Researcher: Which surface does this minibinder cover on its target, an HTH hxlR-type domain-containing protein from Bacteroidota?

The target is: MLSIKDALEAVEGRWKLLILYSLCSGPKRFSEIGREVAGITDKTLAKELKALQANKLIKRDVYDTSPPTVEYTITKHGRSLNKVLYELWNWGLAHRKEVIGK

The starting binder is: SLYEVEFELDENDNDGILRVGDREVRIIDGIPAALEDPEFWELLKKNNPEAAKELAKLAYVYDDEEEQKKILKRIAELVKSQ

Folding the sequences together gives this model.
């Protein structure tokens, strides 16, 4: 029963799935994600990244450069959502057509 | 040229704004976005190298809010003592 609730809590809201989509193309720095996810504020991005990390959907790596380099990478668990994302995207297109007629 | 470093800290949210010269960067929930601006990083190192060392530590202390608070307070102390 609670499986759908758990899935919603892991990815719900405006931003989590968009962030995961941005990371599907490879590791990115904080500002790179922010540029790709239009309209997200830095404060919201920081909060969403911590939530995605807590659910093991992304990982954060620190490289010992000067200054240190921090990168975010989608995990195998995060990539397992690709089928869900695709189905949601398709359903959303059909839904919008049904509601708006376009 | 050398500038005073300014730091506005919000301890409640582990947020801050660092300023050097006419450049500013934000620290949001302890995430050191300033580390992704190489021109700001060089200005910070030049004008307050101890604050730069503390800022770099945030990259390694991402899941420990209490340690993030200590680092941010230390940056504030270093900026005030310049």
């Amino acid at each position: 029963m609670l499986s759908i609730k758990d899935a919603l809590e892991a990815v719900e809201g405006r931003w989590k799935l968009l962030i995961l989509y941005s990371l599907c193309s490879g590791p990115k720095r904080f500002s790179e994600i922010g540029r790709e996810v239009a309209g997200i504020t830095d404060k919201t991005l920081a909060k969403e990244l911590k939530a995605l990390q807590a659910n093991k959907l992304i990982k954060r790596d620190v490289y010992d450069t000067s200054p240190p380099t921090v990168e975010y990478t989608i995990t195998k668990h995060g990539r397992s959502l690709n089928k869900v994302l695709y189905e949601l995207w398709n359903w959303g297109l059909a839904h919008r057509k049904e509601v708006i007629g376009k | 040229s050398l500038y005073e470093v300014e730091f506005e800290l919000d301890e409640n949210d582990n947020d801050g704004i660092l300023r050097v010269g006419d450049r500013e960067v934000r620290i949001i929930d302890g995430i050191p976005a300033a580390l992704e601006d190489p021109e700001f990083w060089e200005l910070l190192k030049k004008n307050n190298p101890e604050a730069a060392k503390e800022l770099a530590k945030l990259a390694y202390v991402y899941d420990d809010e209490e340690e993030q608070k200590k680092i941010l307070k230390r940056i504030a102390e270093l900026v005030k003592s310049q």

Modeller: It covers a lysine-rich helical face, the area around F30, and neighbouring strands with a loop carrying P67 and P68. All structures and binding outcomes here are computed predictions, not measurements. Each mutant is built on and compared with the reference, the best binder design so far.

Researcher: Is the L35V, Y60T mutant a poorer binder than the reference?

Modeller: Yes, it is predicted to be poorer, so we keep the starting design. Binder position 35 trades target P67 for V70. Y60, on the binder's second helix, lay against target V62 and P68 and hydrogen-bonded to D64, whereas the shorter threonine only grazes V62. The binder also shifts, and neither mutation can be blamed alone.

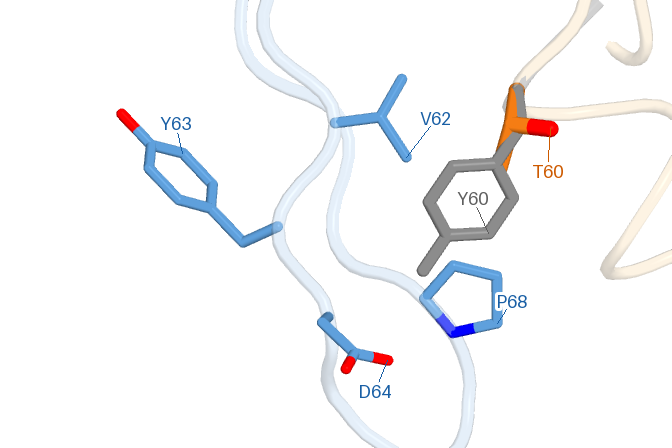
Y60T near target V62, D64 and P68, with the old side chain gray, the new one orange and target residues blue. These views use one predicted model apiece and draw its polar contacts as dashes; only those that persist from model to model count as bonds in the text.

Researcher: A colleague thinks A33L weakens binding. Is that so?

Modeller: No, predicted binding is stronger. Alanine in this binder loop had no lasting contact, while leucine reaches target F30, probably burying more of its nonpolar ring. This mutant becomes the reference.

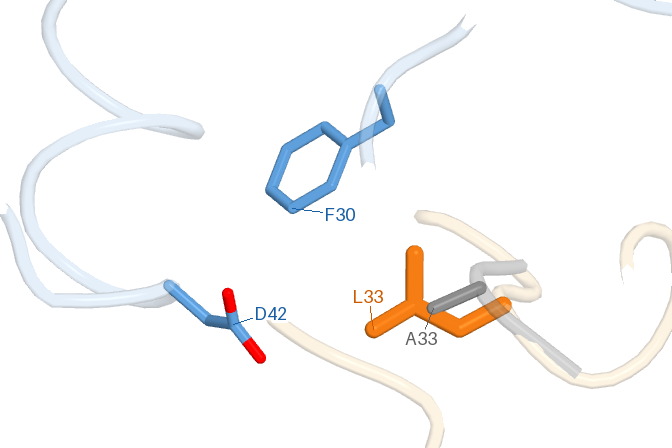
A33L beside target F30 and D42.

Researcher: Explain what L58F with A59Q does.

Modeller: The pair severely impairs predicted binding and is dropped. On the binder's second helix, L58 skimmed target R60, while A59 touched target P68 and made a backbone hydrogen bond to R60. Larger residues may crowd this spot, but the mutant has no reliable placement to inspect.

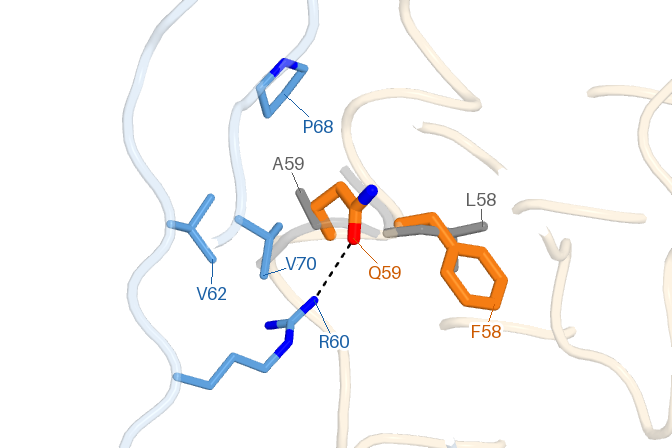
L58F and A59Q near target R60, V62, P68 and V70.

Researcher: Should Y62D go into affinity maturation?

Modeller: Yes, it boosts predicted binding and joins the reference. This binder loop position gives up tyrosine's packing against target Q53 and R60 but keeps a hydrogen bond to Q53. A small acid may suit the positively charged surroundings, although no new salt bridge appears.

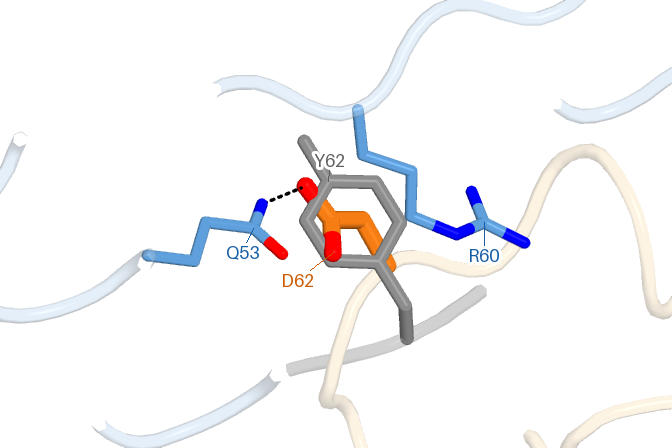
Y62D beside target Q53 and R60.

Researcher: Does A59E make a poorer binder?

Modeller: Yes, far poorer in the prediction. Glutamate keeps alanine's contacts, adds a salt bridge to target R60 and touches V70. However, binder I31 loses target F30 and A46, so fitting the longer side chain may disturb packing elsewhere. Alanine stays.

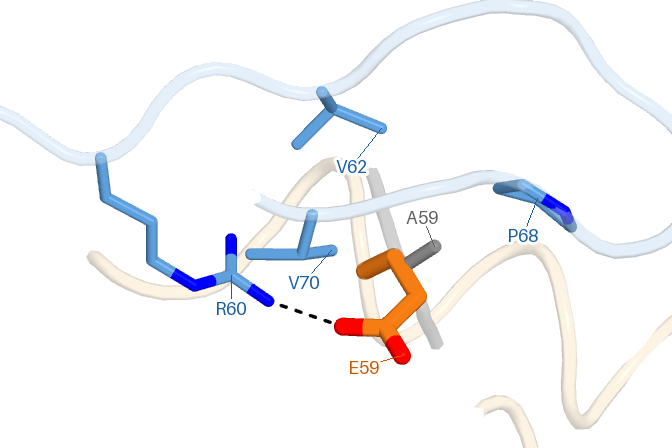
A59E among target R60, V62, P68 and V70.

Researcher: My colleague expects weaker binding from E36L. Do you agree?

Modeller: Yes, predicted binding is much weaker, with no dependable arrangement of the complex. E36, in a binder loop, rests against target R29 and hydrogen-bonds to S31 and the backbone of F30 and S31. Leucine's side chain cannot accept hydrogen bonds, so it probably removes an anchor. We keep glutamate.

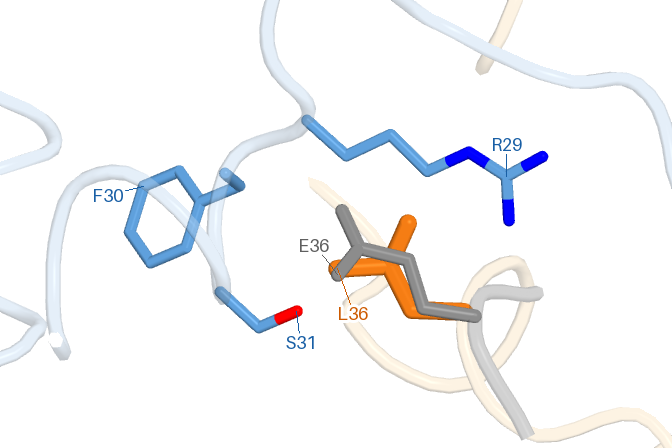
E36L beside target R29, F30 and S31.

Researcher: What do I28L and L35R do together?

Modeller: They greatly impair predicted binding, and neither is kept. Leucine at binder loop position 28 still meets target D42 and K43. Arginine at 35 loses target P67 without finding another partner, and binder E36 loses its bonds to the target backbone. That points toward L35R, though the pair does not isolate it.

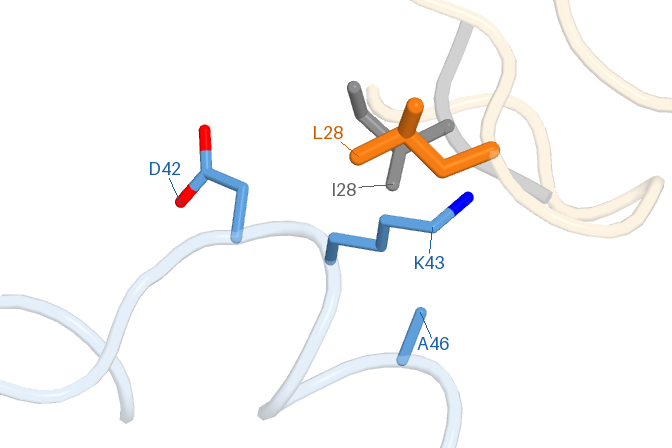
I28L near target D42, K43 and A46.

Researcher: Is I28E worth taking forward?

Modeller: No, it undermines predicted binding. Isoleucine lay against target D42 and K43, whereas glutamate touches K43 and A46 without forming a salt bridge. Binder D15 loses its salt bridge to K43, and binder I31 leaves target F30 and A46. An acid may be unwelcome so near D42.

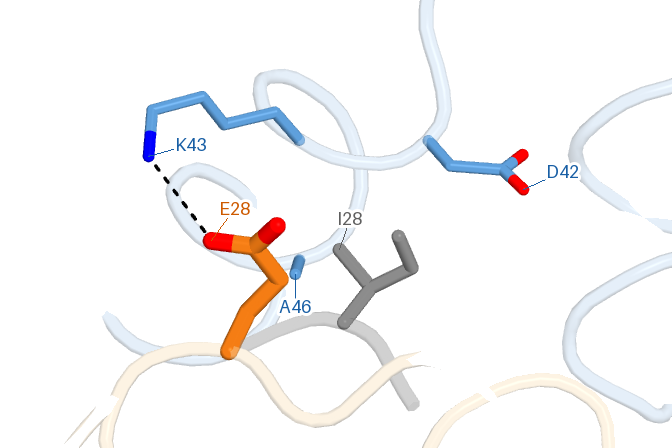
I28E near target D42, K43 and A46.

Researcher: Is L35A a poorer binder than the reference?

Modeller: Yes, it is modelled as much poorer, so leucine stays. Alanine makes a backbone hydrogen bond to target R29 but cannot reach P67. Binder E36 loses its bond to the target F30 backbone, and binder D29 its salt bridge to target K50. Leucine's packing may hold this loop in position.

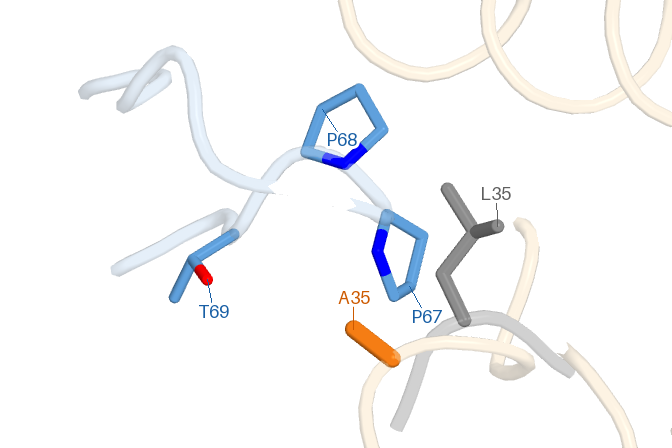
L35A near target P67, P68 and T69.

Researcher: My colleague suspects Y60Q binds less well. What is your view?

Modeller: The prediction supports your colleague. Glutamine keeps target V62 but loses P68 and the hydrogen bond to D64, and binder A59 also leaves P68. Tyrosine stays, apparently because it offers both a broad ring and a well-placed hydroxyl.

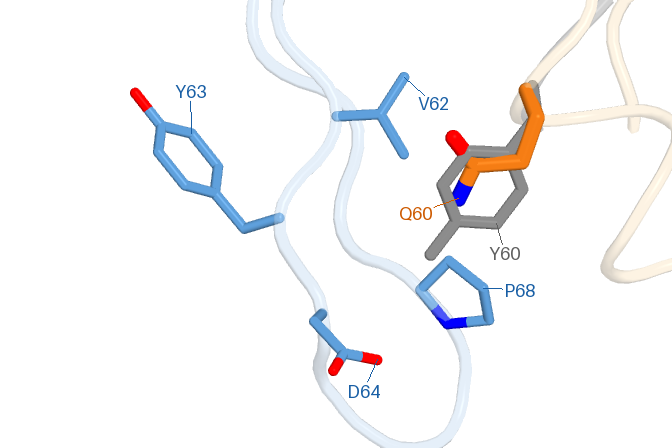
Y60Q near target V62, D64 and P68.

Researcher: Explain the effect of I28L with D62Q.

Modeller: They impair predicted binding and are set aside. Leucine keeps target D42 but loses K43. Glutamine retains the bond to target Q53, and adds contact with R60 and a hydrogen bond to its backbone. Lost packing or lost negative charge could be responsible.

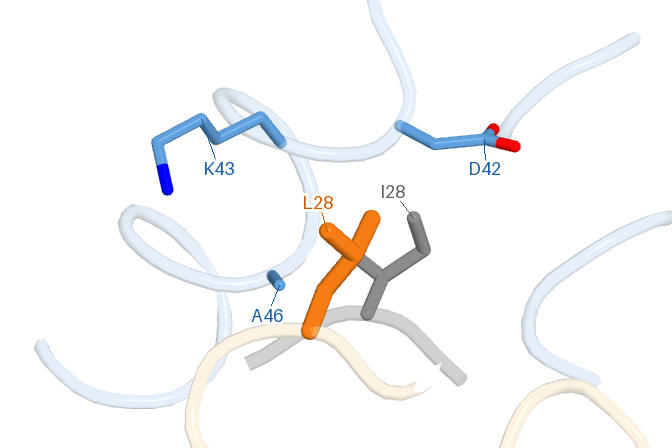
I28L beside target D42, K43 and A46.

Researcher: Should D62F go into affinity maturation?

Modeller: No, it lowers predicted binding. The ring lies against target K50, Q53 and R60, but the hydrogen bond to Q53 disappears, as does the one from binder Y60 to target D64. With tyrosine also inferior to aspartate, this site seems to prefer charge to aromatic bulk.

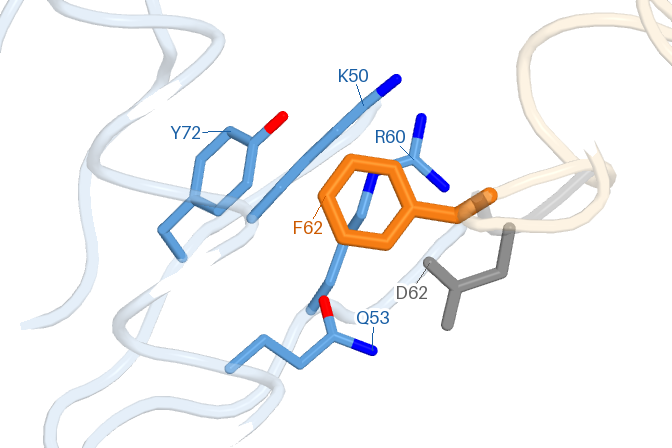
D62F among target K50, Q53, R60 and Y72.

Researcher: Is the D29M, A59P mutant a poorer binder?

Modeller: No, it is predicted to be better and becomes the reference. In the binder loop, methionine replaces aspartate's salt bridge and backbone bond to target K50 with packing along K43, A46, K47 and K50. Lysines have long hydrocarbon stems that can suit such a residue. Proline keeps the backbone bond to target R60 and trades P68 for V62 and V70. Binder D62 swaps target Q53 for a salt bridge to K50, and binder D13 pairs with target K43. Either mutation, or both, could drive the gain.

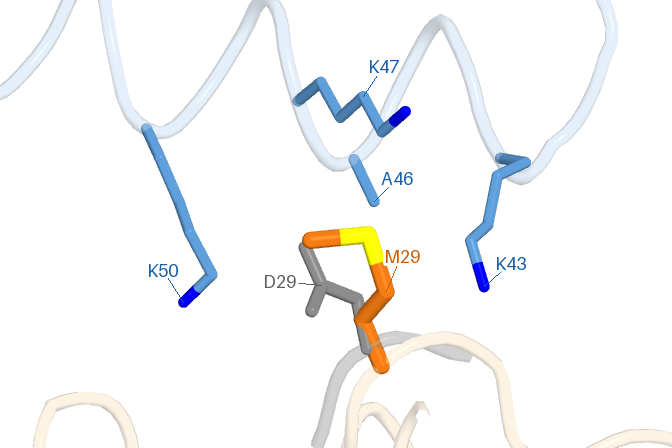
D29M along target K43, A46, K47 and K50.

Researcher: My colleague thinks L33Y with E36K binds more poorly. Is that true?

Modeller: Yes, far more poorly by prediction, with no credible binding position, so both are dropped. Binder L33 sat against target F30, where tyrosine might fit badly. Lysine cannot accept E36's hydrogen bonds and would put positive charge near target R29. Their effects cannot be separated.

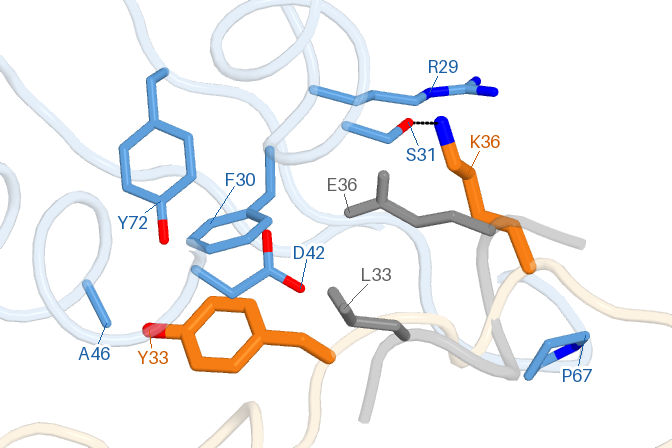
L33Y and E36K near target R29, F30 and S31.

Researcher: What does D63E do?

Modeller: It leaves predicted binding essentially unchanged, and the reference stands. Aspartate in this binder loop had no persistent target contact, and glutamate keeps the charge while merely brushing target Q53.

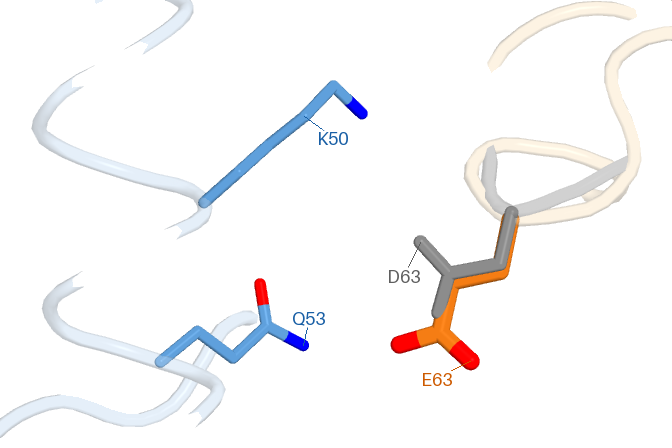
D63E near target K50 and Q53.

Researcher: Should L33I with E36H go forward?

Modeller: No, the pair sharply undermines predicted binding. Isoleucine still meets target F30, but histidine keeps only the contact with target R29, losing all of glutamate's hydrogen bonds. Binder M29 also leaves target A46. The lost bonds are the likelier cause, in line with E36L, though L33I may contribute.

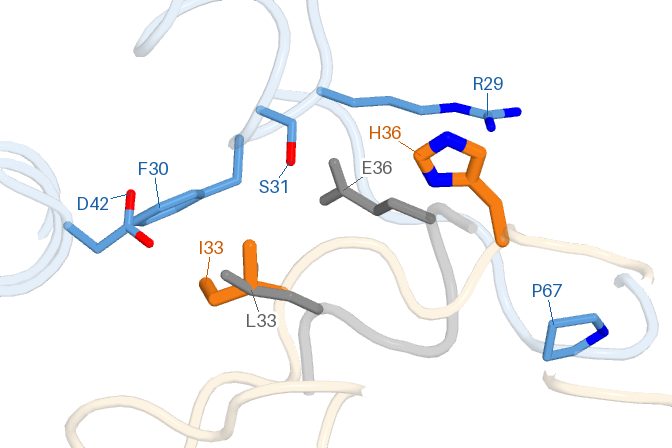
L33I and E36H beside target R29, F30 and S31.

Researcher: Which design is best overall?

Modeller: The one carrying D29M, A33L, A59P and Y62D. It is predicted to bind far better than the starting design, with a confidently modelled interface.

Its sequence is: SLYEVEFELDENDNDGILRVGDREVRIIMGIPLALEDPEFWELLKKNNPEAAKELAKLPYVDDDEEEQKKILKRIAELVKSQ

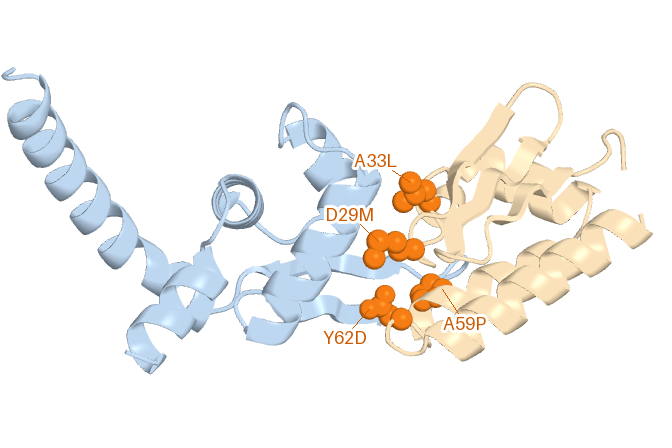
The final complex, with the target pale blue, the binder pale orange and side chains that differ from the start as orange spheres.

Researcher: What does this target want from a binder?

Modeller: The predictions favor glutamate at binder position 36, hydrogen-bonded to target F30 and S31, with nonpolar packing around it: I31 and L33 on target F30, and L35 and W41 on target P67. Along the target's helical face, they favor isoleucine at 28 and methionine at 29, with binder D13 and D15 pairing with target K43.

Toward the target's strands, they favor tyrosine at 60 for packing and hydrogen bonding, and aspartate at 62 near target K50 and R60. Position 59 does best with a compact residue, though proline's support, like methionine's, comes only from the two together.

They argue against replacing E36, shrinking L35, removing the ring at 60, or putting glutamate at 28 or 59 or an aromatic residue at 62. Even an added salt bridge can accompany weaker predicted binding when packing elsewhere is lost.